Scientist: How does a nanobody grip a site that mixes greasy side chains and charges with exposed strand backbone? The target is a UPF0033 domain-containing protein from Alphaproteobacteria.

Target sequence: MTARHRHFLDATGLVCPLPVLRARKVLQHMPEGAMLCITVTDDKAPRDFEDFCRDGGHKLESVTPVMDGIEIVILCGPKPPEEKEIAR

Starting nanobody: QVQLVESGGGSVQAGGSLRLSCAASGNISSLNAMGWFRQGPGKEREGVASILLKIDWTYYTDSVKGRFTISQDNAKNTIYLQMNSLKPEDTAMYFCAGMVRYGVPINTPSGYNYWGRGTQVTVSS

Structure prediction before any mutation:
């Protein structure tokens, strides 16, 4: 397994909770150790992603000011051991 | 132009605390981020803690999480580094830095355009 692939998500213009929801879907299909680069414009997004990464076992690698927003890089963590939700 | 002036360095015994301050002046409205970086003898400069000023989002290197706190006082154009539970390996010259550029992570020294002269922190066992 290689951890060198970078994936990209444009979440500009989206507001809480949409950037995190989109990123969650992308991360579900990413291998452990791969990186997701997300561009956001919602100022609340870095804190939302910090919480999401902590709760979901991912690592927030960096936060970068860019001309059209903020770039967030997440290192994809281990897949959860439980699979489909049992919430019925 | 931005000028950065650090203060608060000194010598303490292991387990002690110090609080660093960095006052910014000049064209401070251009700053995207500020941060604290450190360089020990014979080592490369490394990031310690950074803050994205507009939204007050903070980054810490792993070795200082839970022990160091970066904060800002917007009224005084000043950032602080509260350093608790100091260890000998924290001994270094600590630099305040300011970033005006885009496209570089706030924990990366090469993205910072303005640097203070540094303040020495020495932690003895």
């Amino acid at each position: 397994m290689t951890a060198r692939h970078r994936h990209f998500l444009d979440a500009t213009g989206l507001v809480c909770p949409l950037p995190v929801l989109r990123a969650r879907k992308v991360l579900q299909h990413m291998p452990e150790g791969a990186m997701l680069c997300i561009t956001v414009t919602d100022d609340k997004a870095p804190r939302d992603f910090e919480d999401f990464c902590r709760d979901g076992g991912h690592k927030l690698e960096s936060v970068t000011p860019v001309m059209d927003g903020i770039e967030i890089v997440i290192l994809c963590g281990p897949k959860p051991p439980e699979e489909k939700e049992i919430a019925r | 132009q931005v000028q950065l002036v650090e203060s608060g360095g000194g010598s303490v015994q292991a387990g002690g605390s110090l609080r660093l301050s960095c006052a910014a002046s000049g064209n401070i409205s251009s700053l995207n981020a500020m941060g604290w970086f450190r360089q020990g003898p014979g080592k490369e400069r490394e990031g310690v803690a950074s803050i994205l000023l507009k939204i007050d989002w903070t980054y810490y290197t792993d070795s200082v999480k839970g022990r160091f706190t970066i904060s800002q006082d917007n009224a005084k154009n000043t950032i602080y580094l509260q350093m608790n539970s100091l260890k000998p390996e924290d001994t270094a010259m600590y630099f305040c830095a300011g970033m005006v550029r885009y496209g570089v992570p706030i924990n990366t020294p090469s993205g910072y355009n303005y640097w203070g002269r540094g303040t020495q922190v020495t932690v003895s066992s």

Colleague: It has to cover the nonpolar patches while leaving polar groups with partners. Every structure and outcome here is computed, not measured. Numbering runs sequentially along each chain, without an antibody scheme. Mutations are always in the binder, and the residues they touch are the target's.

Scientist: In CDR1, N32 rests against the target's P65. What does N32L do?

Colleague: The modelled interaction gets stronger, and this becomes the best design so far. Leucine also meets P65, and its hydrocarbon probably suits the proline ring better than an amide does.

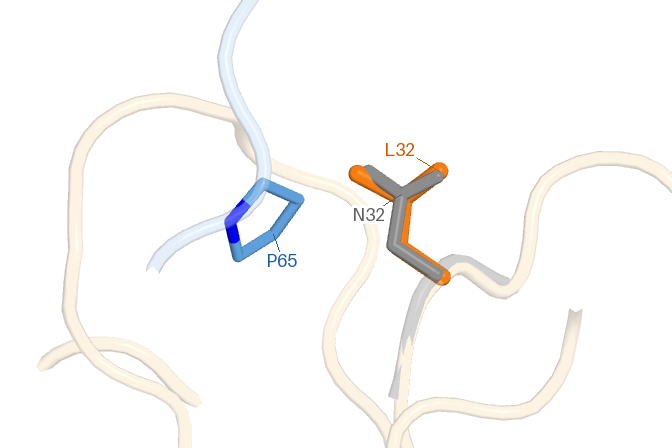
N32L beside target P65, with the old side chain gray, the new one orange and target residues blue. In every panel, a dashed line is a polar contact in that particular model; some don't hold up in repeat predictions, and the text doesn't count them.

Scientist: And L32P, at that same contact?

Colleague: The modelled interaction gets weaker. Proline still touches P65, and binder I106 gains packing against V63, but the rigid ring may strain CDR1.

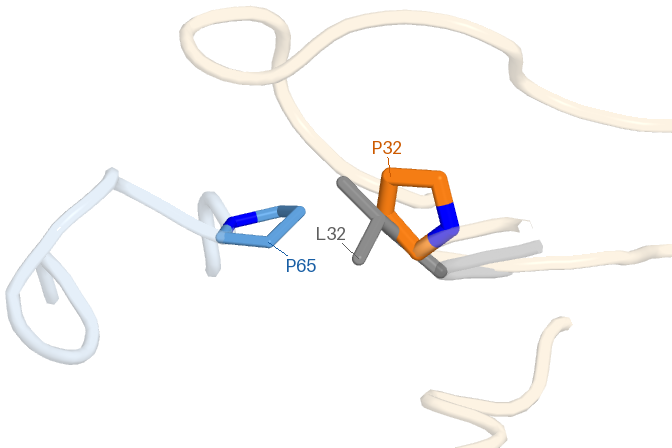
L32P beside target P65.

Scientist: What about L32Y, putting an aromatic ring by P65?

Colleague: It is predicted to be very damaging. Tyrosine keeps the contact, but may be too bulky for the space.

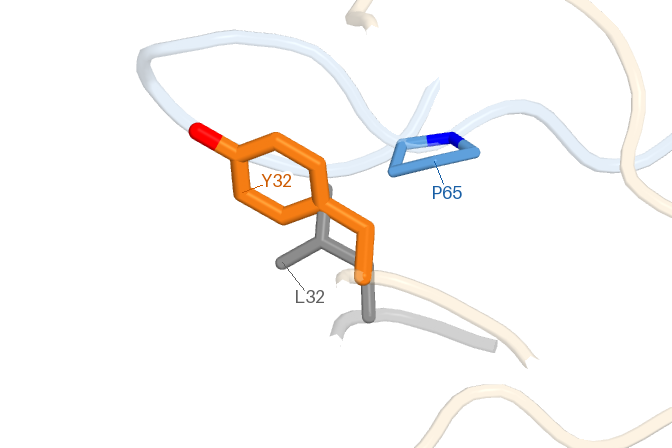
L32Y beside target P65.

Scientist: And L32R, bringing a charge there?

Colleague: Predicted binding weakens, so leucine stays. Arginine also reaches P65, so contact alone doesn't explain this series. A moderately sized, flexible, nonpolar side chain seems to fit best.

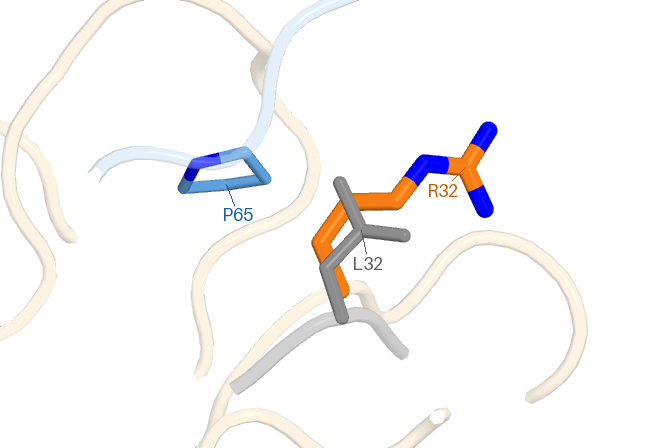
L32R beside target P65.

Scientist: In CDR3, G103 makes a backbone-to-backbone hydrogen bond with P65. How does G103L fare?

Colleague: The modelled interaction gets much weaker, and the binder has no reliable placement. The loop may need glycine's tiny size or unusual backbone angles to make that bond.

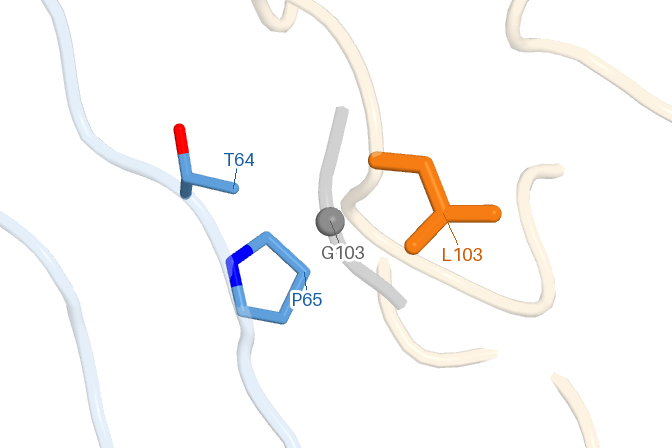
G103L laid onto the earlier pose, with target T64 and P65.

Scientist: L52 in CDR2 lies against P65 and I70. What happens with L52S?

Colleague: That is predicted to be highly damaging. Serine makes no lasting target contact, and the binder shifts position. A small polar group probably leaves the greasy patch uncovered.

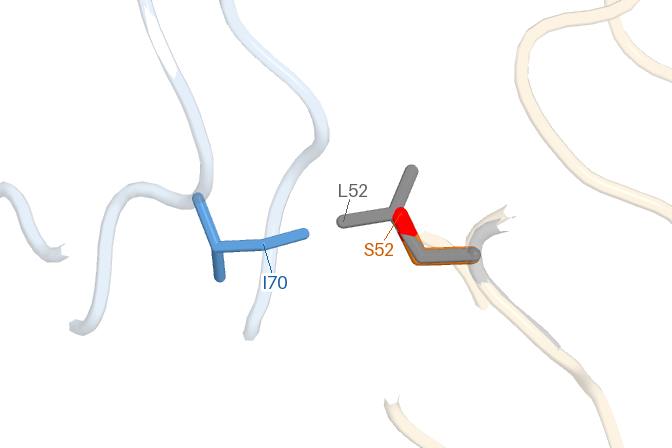
L52S with target I70, the old binder laid onto the new pose.

Scientist: P105 in CDR3 sits against S62. What about P105Y?

Colleague: Predicted binding falls sharply, with no trustworthy pose. Proline may hold the loop in shape, or tyrosine may simply not fit.

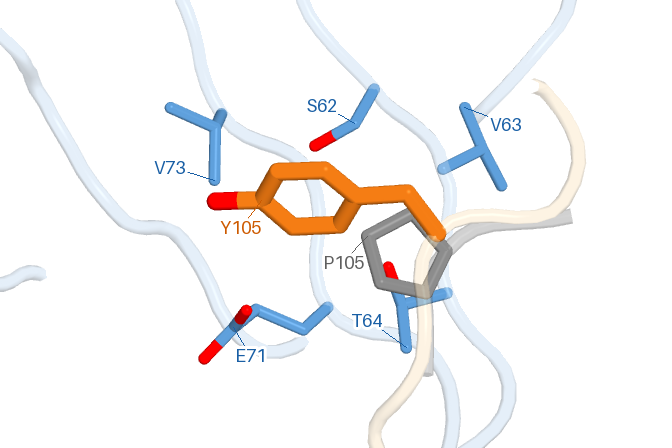
P105Y with target S62, V63, T64, E71 and V73.

Scientist: I106 touches P65, and its backbone hydrogen-bonds to that of V63. And I106V?

Colleague: It is predicted to be tolerated, without gain, so isoleucine stays. Valine loses the P65 contact but keeps the hydrogen bond, which may be what matters more.

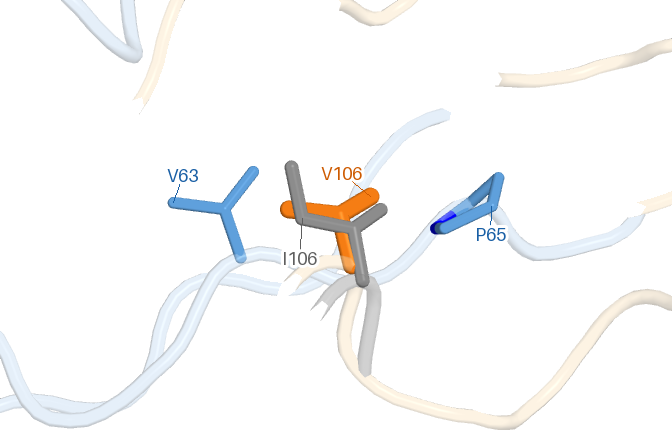
I106V with target V63 and P65.

Scientist: Back at L52, against P65 and I70, what does L52K do?

Colleague: The modelled interaction gets far weaker, and the docking becomes uncertain. Burying a charge among nonpolar residues is probably costly. Like serine, lysine is a poor match for this patch.

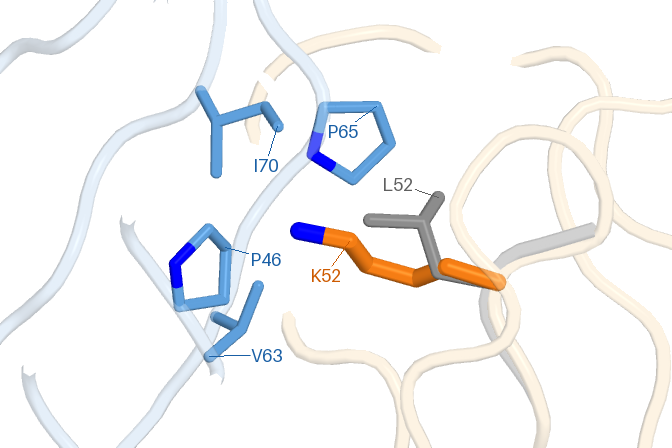
L52K laid onto the earlier pose, with target P46, V63, P65 and I70.

Scientist: T58 in CDR2 only grazes E50. What comes of T58A?

Colleague: It is predicted to be advantageous and is carried forward. Alanine is just as marginal to E50, so the contacts don't explain the gain.

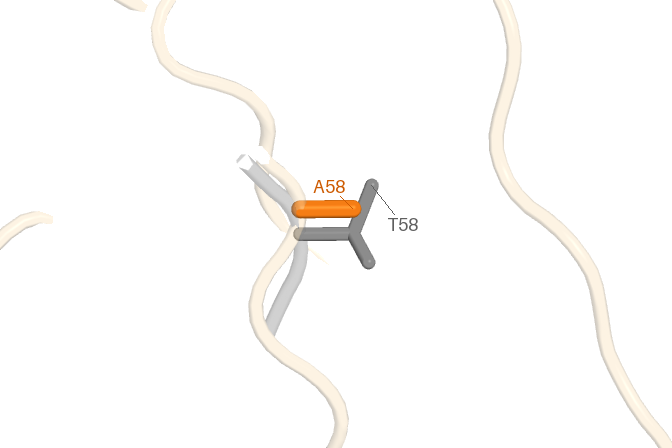
T58A, with no target residue close enough to be drawn.

Scientist: Next door, W57 lies against P46, R47, L60 and V63 and hydrogen-bonds to E50. What about W57F?

Colleague: The modelled interaction gets stronger, giving a new best design so far. Phenylalanine gives up the hydrogen bond and L60, but contacts P46, R47, E50 and V63. Binder Y59 gains hydrogen bonds to the backbone of L60 and E61, so the smaller ring may let CDR2 settle closer to the strand.

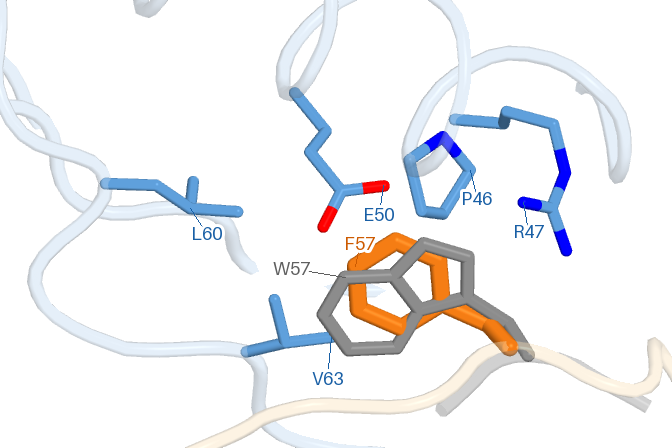
W57F with target P46, R47, E50, L60 and V63.

Scientist: L52 now touches P65, G103 hydrogen-bonds to it, and N107 skims E61 and S62. How does L52V/G103P/N107E fare?

Colleague: Together they are predicted to be severely damaging, leaving no dependable pose. Valine shortens a nonpolar contact, proline restricts the backbone, and glutamate brings negative charge near E61. Any of these could be responsible.

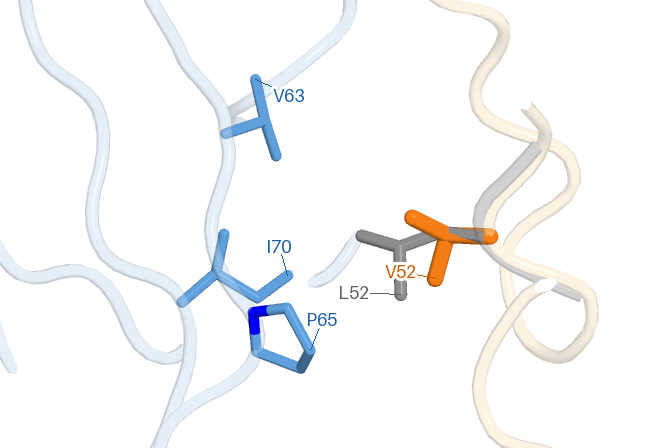
L52V laid onto the earlier pose, with target V63, P65 and I70.

Scientist: Y102 in CDR3 covers P65, V66 and M67. What does Y102F change?

Colleague: The modelled interaction is essentially unchanged, and tyrosine stays. Phenylalanine covers the same residues, so the hydroxyl seems dispensable.

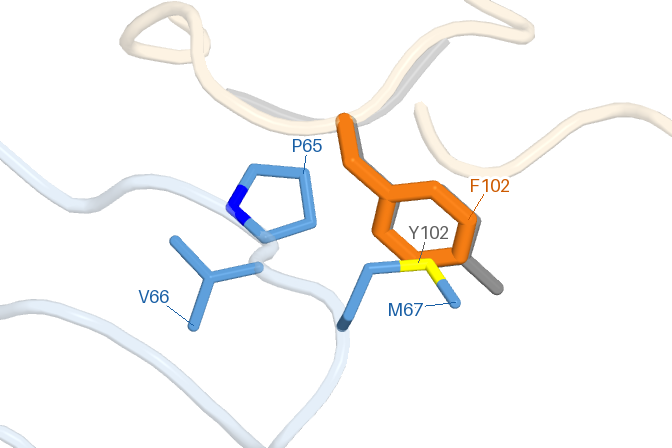
Y102F with target P65, V66 and M67.

Scientist: F57 meets P46, R47, E50 and V63. And F57L?

Colleague: The modelled interaction gets much weaker. Leucine keeps all but R47, while binder I55 picks up I70. Since tryptophan and phenylalanine both reach R47, a flat aromatic face probably suits this spot between helix and strand.

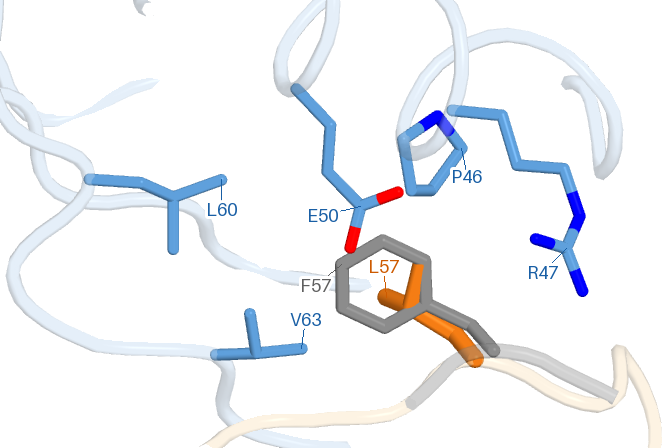
F57L with target P46, R47, E50, L60 and V63.

Scientist: What about G103S, a small side chain at the backbone bond to P65?

Colleague: It is predicted to be very damaging, with no convincing pose. That even serine has this effect suggests a need for glycine itself.

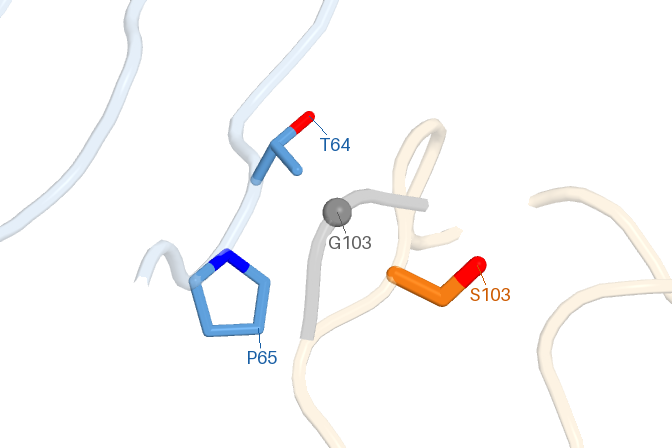
G103S laid onto the earlier pose, with target T64 and P65.

Scientist: And Y102T, removing the ring over P65, V66 and M67?

Colleague: It is predicted to be tolerated, though not kept. Threonine loses M67 but holds the other two, so neither the ring nor that contact looks essential.

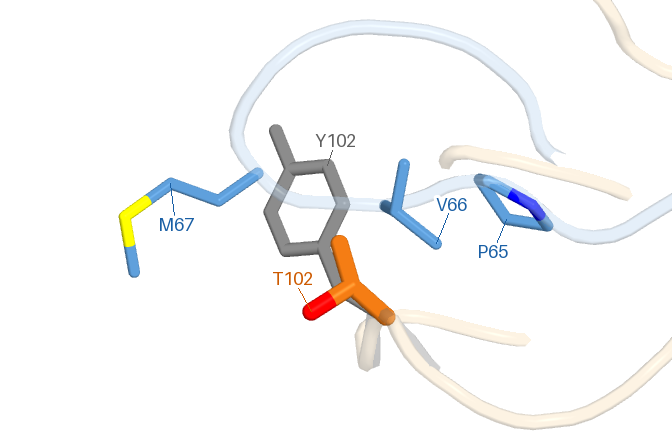
Y102T with target P65, V66 and M67.

Scientist: Binder Y59 rests on L60 and E61 and hydrogen-bonds to their backbone. What does Y59R do?

Colleague: Predicted binding holds about level, and tyrosine remains. Arginine keeps both backbone bonds while lying against L60 and V63. Either long, hydrogen-bonding side chain can apparently serve this strand edge.

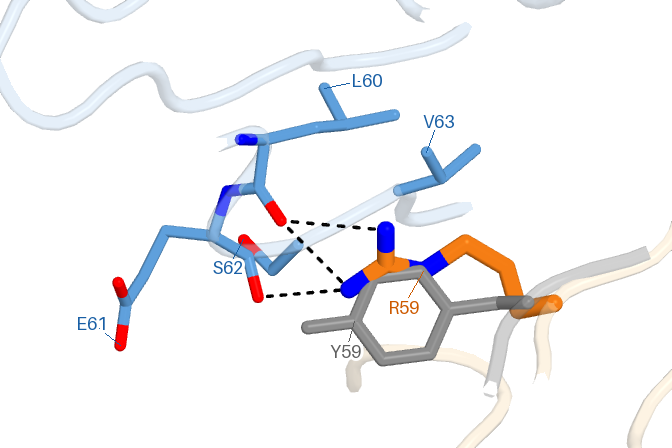
Y59R with target L60, E61, S62 and V63.

Scientist: R101 brushes P65, Y102 covers P65, V66 and M67, and N107 skims E61 and S62. What about R101N/Y102K/N107S?

Colleague: The combination is predicted to be advantageous and becomes the best design so far. Lysine lies along P65 and V66, presumably using its hydrocarbon stem, while N101 and S107 make no persistent target contact. The contacts don't explain the gain, and no single mutation can be credited.

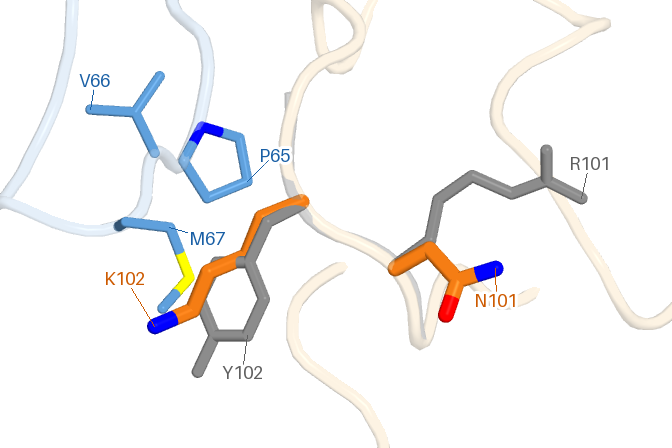
Y102K and R101N with target P65, V66 and M67.

Scientist: I55 in CDR2 touches D43 and P46. How does I55A fare?

Colleague: It is predicted to be tolerated, and isoleucine is retained. Alanine touches only D43. Elsewhere in the binder, K54 gains D43 and F57 gains L60, while Y59 loses its packing on L60 and I106 loses P65. These changes may roughly cancel.

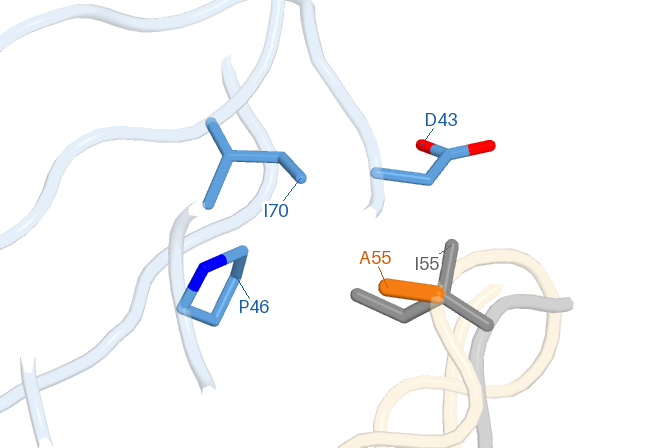
I55A with target D43, P46 and I70.

Scientist: Which design is best overall?

Colleague: The one carrying N32L/W57F/T58A/R101N/Y102K/N107S. Its modelled interaction is far stronger than the starting nanobody's, and its interface is confidently predicted.

Final sequence: QVQLVESGGGSVQAGGSLRLSCAASGNISSLLAMGWFRQGPGKEREGVASILLKIDFAYYTDSVKGRFTISQDNAKNTIYLQMNSLKPEDTAMYFCAGMVNKGVPISTPSGYNYWGRGTQVTVSS

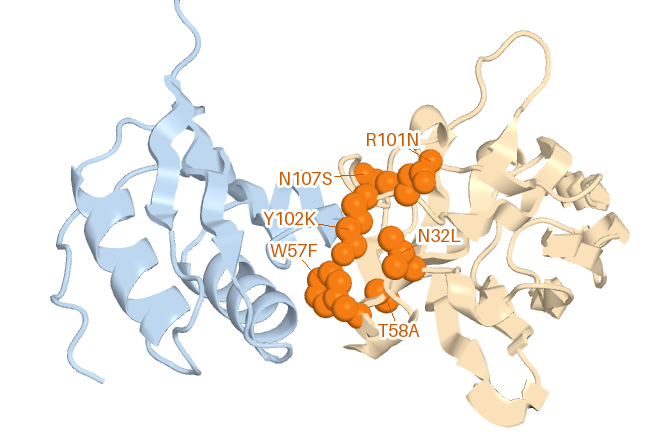
The final complex, with the target pale blue, the binder pale orange and side chains that differ from the start as orange spheres.

Scientist: So what does this target want from a binder?

Colleague: The predictions favor nonpolar cover around the target's P65, with leucine at binder positions 32 and 52, and phenylalanine at 57 against P46, R47, E50 and V63. They also favor hydrogen bonds to the strand's backbone, from the main chain at 103 and 106 and from tyrosine or arginine at 59. Glycine at 103 and proline at 105 are best preserved.

Binder M99 also touches P65, and framework D62 forms a salt bridge with the target's K59, though neither is tested by mutation. Positions 55 and 102 are more forgiving, and alanine is favored at 58 for unclear reasons.

The predictions argue against proline, tyrosine or arginine at 32, polar or charged residues at 52, losing the aromatic ring at 57, adding a side chain at 103, and tyrosine at 105.